# Antibody Fv variants against an Actinomycetes glutathione S-transferase domain protein

Target sequence: MTVDETLLHLCTPAERAAYELAGRIAPPSLDEVGFVHLSTPDQVALPAQRLFAGRTDLSLLVVDPAVLTDAGVEVRWEPGVPGDPESMRFPHAYGAVPAEAIRAVLPYPPGPDGFTAPQLP

Starting Fv: VH: QVQLVQSGAEVKKPGASVKVSCKASGYIFTNDYMNWVRQAPRQGLEWMGMIDPYNGDTRYAQKFKDRVTMTRDTSTSTVYMELSSLRSEDTAVYYCARRDSKIGGGGFAYWGQGTLVTVSS VL: DIVMTQTPLSLSVTPGQPASISCRSSESLLLYGGYISLYWYLHKPGQPPQLLIYLASNRYSGVPDRFSGSGSGTDFTLKISRVEAEDVGVYYCMQIRDWPKTFGGGTKVEIK

Structure prediction before any mutation:
């Protein structure tokens, strides 16, 4: 696994609008647990299905990890939540993600049987 | 190392305003929220609100919403809390505080030294 | 608003003996995924508050291992296995589960 792996932030339309106004990704989790939840393309279907089953209006924000490093935002690879297996590690950004780190905004609708790995350009 | 240095003690009359400053150093000023907490004599701790120094966005406890204004100056790495229409029950020590970005959660790891505001006729 | 209720209001402890402080929240402090939004502080006279425990059970850097936090849901406990003179002060629990952030009313710990 390399530090160049694609990082994604899953969000609702309301969250996306709030981030655009704020100029950065600073969701409630940052204040609550100290980090922003991120996922790899292979991982993101799991939190999408856990949190947003049935939603058709989600977005994926593609995040450049090099810009996070330059901004002093550490990414730690940790179990997504307490109780997840130690081998199941998700990227957590320990700080707000600056707007400059967002490379793309992609729609993320579910397939017929729920969310699946996204098709990235 | 993180330091939060607050302005000095103030004595005010009822109906006046007070503006307390908190100068931050030892970290990237715009990366974390700044919280304000007060303690009246013989009382517990009370959260007043917080400001995002990145963009100036604020969130206030409902109790203070109409009387508190929090601002920041990124050029001096300083946040301000102004409380207007002072009453005797606003006599308190006012603290700025922030979380440690190296740990999880939003617990206040760094505190200013406190600013005593005395409201008396 | 989430109300945080601490008991007892005060403790007088013989040095070297244990102390236990209870904090009860009016609503569950459980966040999605099992994180618990509960924090403990010590406020010594003449000093700002200091963080002891974050996310219910984790000791903050530099906090002696005689301090431990536990609990889930709405019931939380801070334990001091052997109280020392430097532990004198007022202990507060705090939640960040919902806005406004709220503290318990405090528990004063004194040495007999």

The site on this glutathione S-transferase domain protein centered on L30 to F35, where the acidic D31 and E32 lay beside the hydrophobic V33 and F35. It also took in A22 to R24, a largely nonpolar group comprising H37, L51, V81 and P82, and the more polar R76, E78 and Y94.

All structures and binding outcomes here were computed, and none was measured in an experiment. Antibody residues are labelled heavy or light and numbered sequentially along each chain; unlabelled residues belong to the target. Each mutant was compared with the template, meaning the best design at that point.

## CDR-L1 and CDR-H3 around V33

Light L31R/Y35T was predicted to bind worse than the starting Fv and was dropped. In CDR-L1, light L31 had rested against E32, and light Y35 against V33, F35 and P82. The mutant could not be placed reliably on the target. Losing an aromatic ring from a hydrophobic patch was a plausible cost, but the arginine may also have contributed.

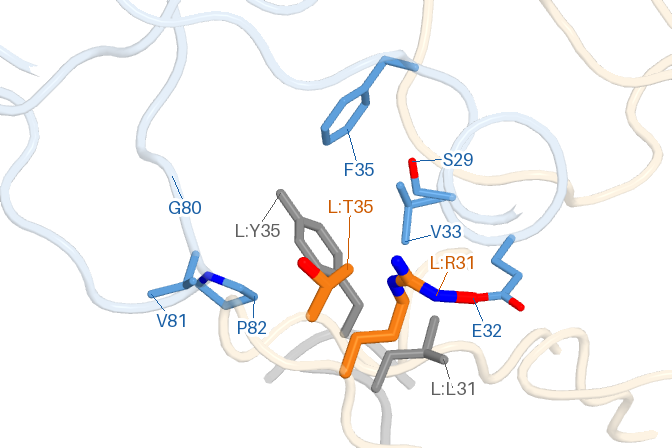
Light L31R/Y35T near E32, V33, F35 and P82, with old side chains in gray, new ones in orange and target residues in blue. Only one of the repeated predictions is pictured each time, with dashes for its possible hydrogen bonds; the text follows the consensus of the predictions, so the two can differ.

Heavy I103L/G104P, in CDR-H3, gave a large predicted gain and became the template. Old and new residues alike only grazed the target, the new pair near V33 and Y94. Elsewhere, light Y32 gained packing against H37, while light Y39 lost its hydrogen bond to the E32 backbone. These contacts hardly explained so large a change. Proline may have stiffened a glycine-rich loop in a useful shape, although its effect was not separated from the leucine's.

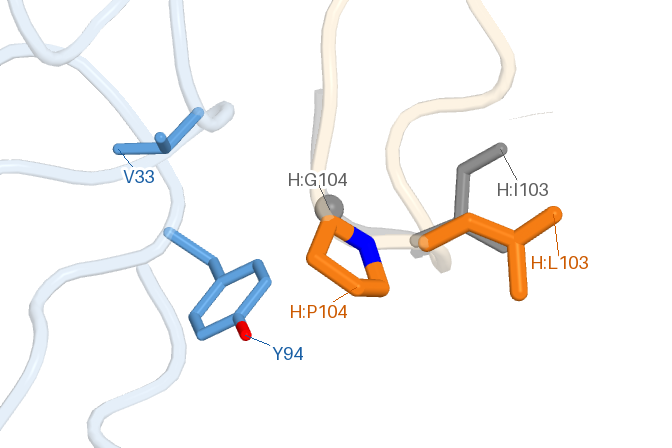
Heavy I103L/G104P beside V33 and Y94.

## The light chain at D31 and L51

With light W99K, in CDR-L3, the modelled interface improved, and the substitution was carried forward. The tryptophan had donated a hydrogen bond to D31, whereas the lysine formed a salt bridge with it. A less bulky, more polar side chain probably suited this carboxylate better.

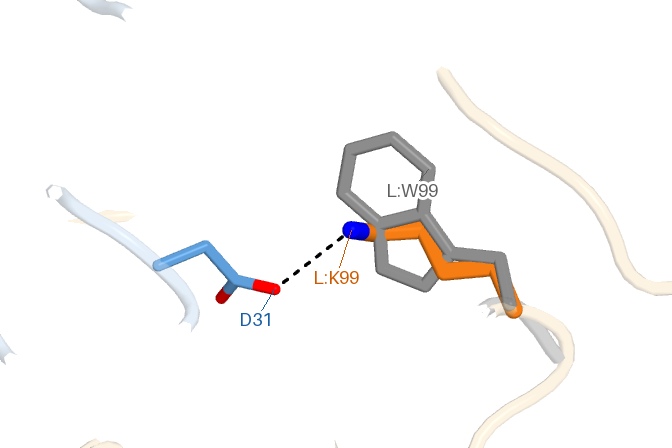
Light W99K next to D31.

Predicted affinity was far lower for light Y32D, so the tyrosine stayed. Its ring had lain against H37, L51 and V81, while the aspartate found no lasting partner. Light L31 also lost V33, though light Y35 picked up P82. A short, charged side chain was presumably a poor cover for this largely nonpolar surface.

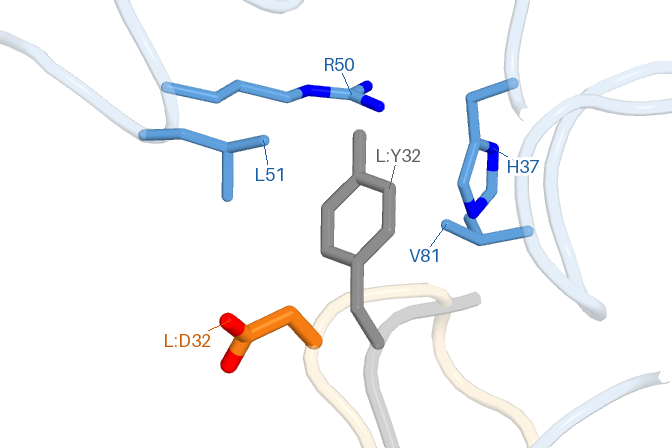
Light Y32D with H37, R50, L51 and V81.

## The heavy chain near R24

Heavy D32E/Y54F was computed to be favorable, and both substitutions entered the template. Heavy position 32, in CDR-H1, made no stable contact with either acidic side chain. In CDR-H2, heavy Y54 had leaned on R24, and the phenylalanine covered both G23 and R24. Heavy R99 meanwhile lost its hydrogen bond to the G34 backbone. The broader ring contact may have helped, but an indirect effect of the glutamate could not be excluded.

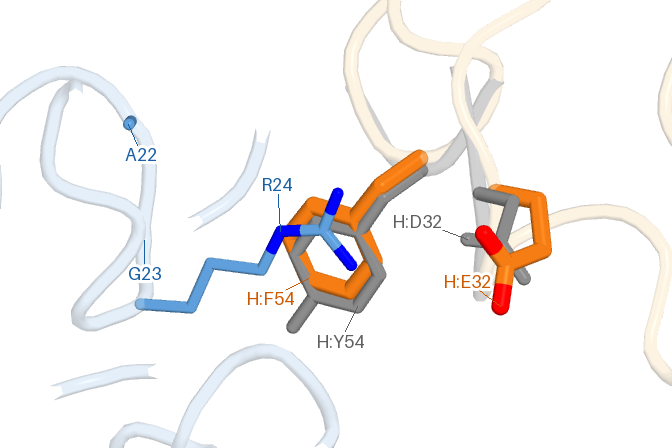
Heavy D32E/Y54F, shown with A22, G23 and R24.

## CDR-H3 and the light loops along D31 to H37

Combining heavy P104Q with light G33W produced a predicted loss, and neither was kept. The proline and glycine had only brushed the target. The glutamine packed against F35 and Y94 and hydrogen-bonded to E78 and Y94; the tryptophan lay against H37, P47, L51 and V81 and hydrogen-bonded to H37. However, light Y32 lost H37 and V81, and light L31 lost V33. The tryptophan may have competed with its neighbor for the same surface, so that new contacts came at the expense of existing ones.

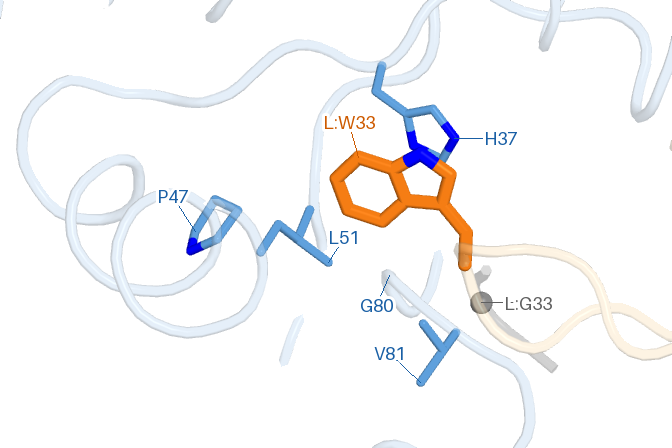
Light G33W among H37, P47, L51, G80 and V81.

Light R97K/K99H left predicted affinity about the same, and the template stood. Light position 97 skimmed E32 with either residue. The histidine replaced the salt bridge to D31 with a hydrogen bond, and light L31 lost V33. This suggested that a compact polar partner for D31 could serve about as well as lysine.

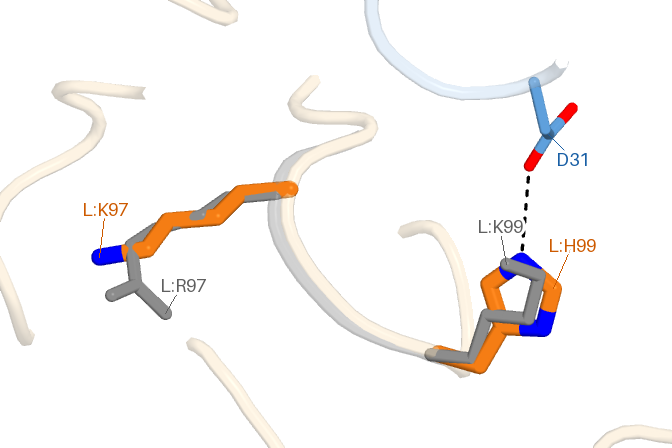
Light R97K/K99H near D31.

The modelled interface deteriorated sharply with heavy G106I plus light Y32N, and the pair was discarded. The asparagine held none of the tyrosine's contacts with H37, L51 and V81. The isoleucine made no steady contact where the glycine had just reached D31 and E32. CDR-H3 gained contacts with V33, F35 and R76, but light L31 lost V33 and light I96 lost D31. Removing the ring was a likely cause, given the earlier aspartate result.

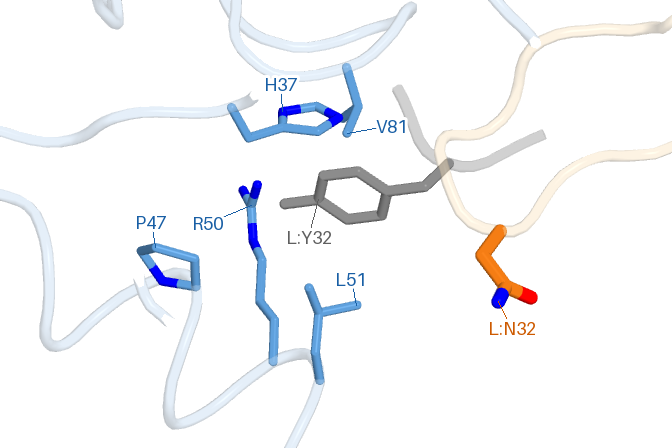
Light Y32N facing H37, P47, R50, L51 and V81.

Light Y32D, repeated on the current template, was again predicted to bind far worse and was set aside. Packing against H37, L51 and V81 vanished, as did the contacts of light L31 with V33 and light I96 with D31. A restored hydrogen bond from heavy R99 to G34 and packing of light Y35 against P82 evidently did not compensate.

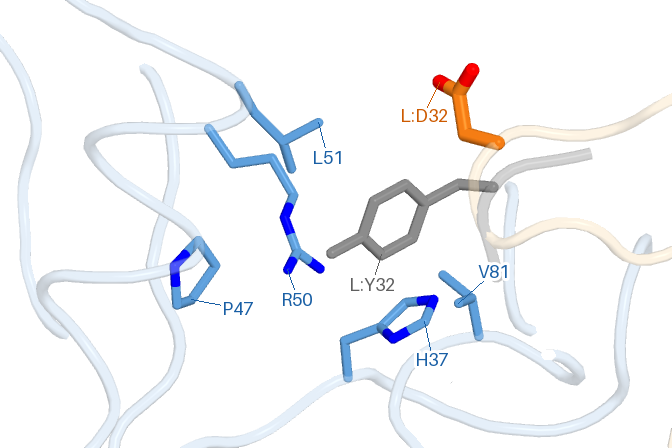
Light Y32D alongside H37, P47, R50, L51 and V81.

Light G33V was computed to be strongly unfavorable, so the glycine remained. The valine made only glancing contacts, adding V33 and H37 to the glycine's G80, V81 and P82. Light Y32 came away from H37 and V81, and light I96 from D31, although heavy N31 gained a hydrogen bond to the A71 backbone. As in the tryptophan mutant, a side chain here seemed to disturb the adjacent tyrosine.

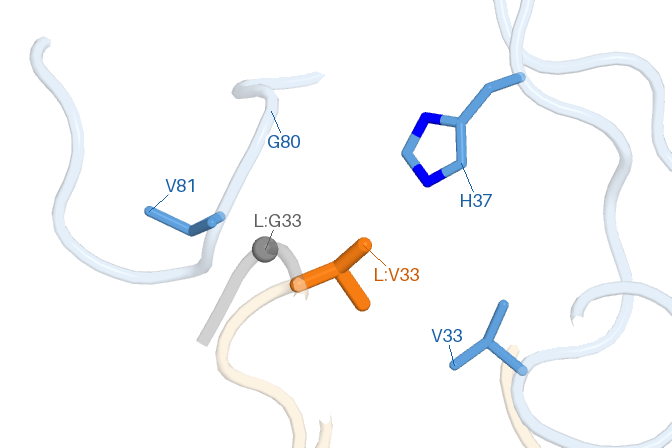
Light G33V near V33, H37, G80 and V81.

For heavy G106R with light K99R, predicted affinity was much lower, and the template was retained. Heavy G106 had sat at the edge of D31 and E32, and light K99 had paired with D31. No trustworthy bound arrangement emerged, so contacts could not explain the result. Crowding by two arginines was one possibility.

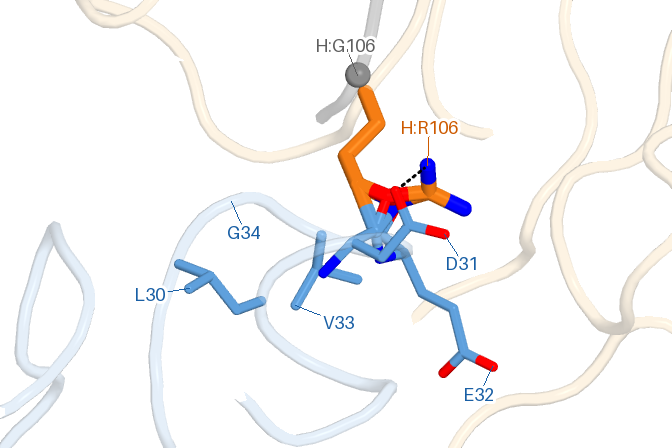
Heavy G106R beside the target stretch from L30 to G34.

## CDR-H3 beside Y94

Heavy P104Y brought a large predicted loss and was not adopted. The tyrosine packed against E78 and Y94, where the proline had merely grazed V33 and Y94, and light L31 lost V33. Since added contact did not help, the proline's value probably lay in the backbone shape it imposed.

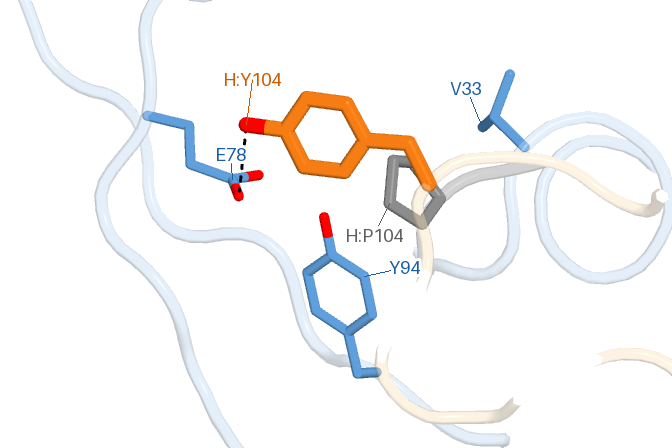
Heavy P104Y with V33, E78 and Y94.

## The surface around H37 and V81

The mutant carrying heavy S101T and light Y32F was predicted to bind far worse and was dropped. The threonine, like the serine, only brushed R76 and Y94, and the phenylalanine kept H37, L51 and V81. Light I96 lost D31, while heavy R99 regained its hydrogen bond to G34. These modest shifts left the size of the loss unexplained; either the missing tyrosine hydroxyl or the added branch in CDR-H3 could have mattered.

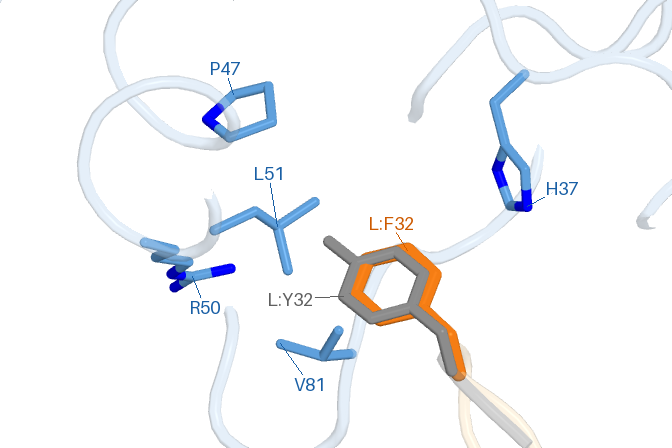
Light Y32F among H37, P47, R50, L51 and V81.

With light G33I/Y35D, the modelled interface deteriorated greatly, leaving the template unchanged. The isoleucine reached V33, F35 and H37, but the aspartate gave up the tyrosine's hold on V33 and F35. Light L31 also lost E32, and light I96 lost D31. Either substitution could have been responsible, since one replaced the glycine and the other put a charge beside hydrophobic residues.

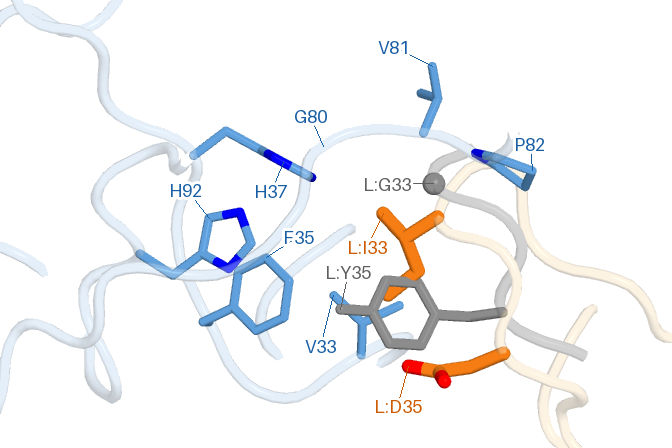
Light G33I/Y35D near V33, F35, H37, V81 and P82.

## The whole interface

The best design carried heavy D32E/Y54F/I103L/G104P and light W99K, and its predicted affinity was far higher than that of the starting Fv.

Its sequence: VH: QVQLVQSGAEVKKPGASVKVSCKASGYIFTNEYMNWVRQAPRQGLEWMGMIDPFNGDTRYAQKFKDRVTMTRDTSTSTVYMELSSLRSEDTAVYYCARRDSKLPGGGFAYWGQGTLVTVSS VL: DIVMTQTPLSLSVTPGQPASISCRSSESLLLYGGYISLYWYLHKPGQPPQLLIYLASNRYSGVPDRFSGSGSGTDFTLKISRVEAEDVGVYYCMQIRDKPKTFGGGTKVEIK

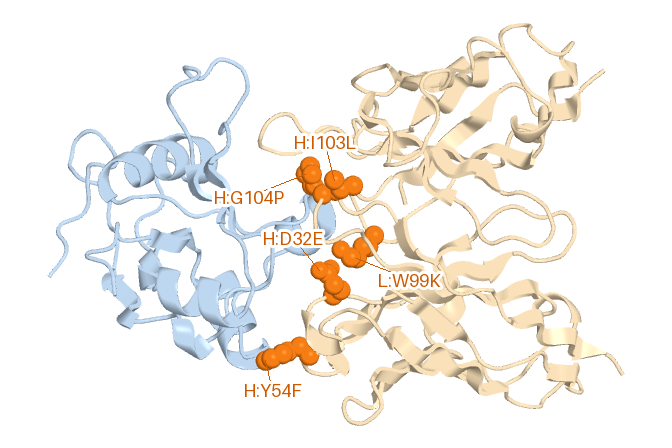
The final complex, with the target in pale blue, the Fv in pale orange and side chains that differ from the start as orange spheres.

The predictions favored aromatic cover from CDR-L1: light Y32 over H37, L51 and V81, and light Y35 over V33 and F35, with glycine kept at light position 33. At D31 they favored polar partners, supplied by salt bridges from light K99 and light K101, with light I96 packed alongside. R24 was held by an acid and a ring, heavy D52 and heavy F54. In CDR-H3, the preferred design combined heavy L103 and heavy P104 with backbone hydrogen bonds from heavy K102 to R76 and heavy G105 to V33.

The predictions disfavored short polar replacements for those light-chain tyrosines, added bulk at light G33, and replacement of heavy P104. Large residues at heavy G106 also fared badly, although that position, like light Y35, was only ever changed alongside another. Across the series, preserving existing packing appeared to matter more than adding contacts.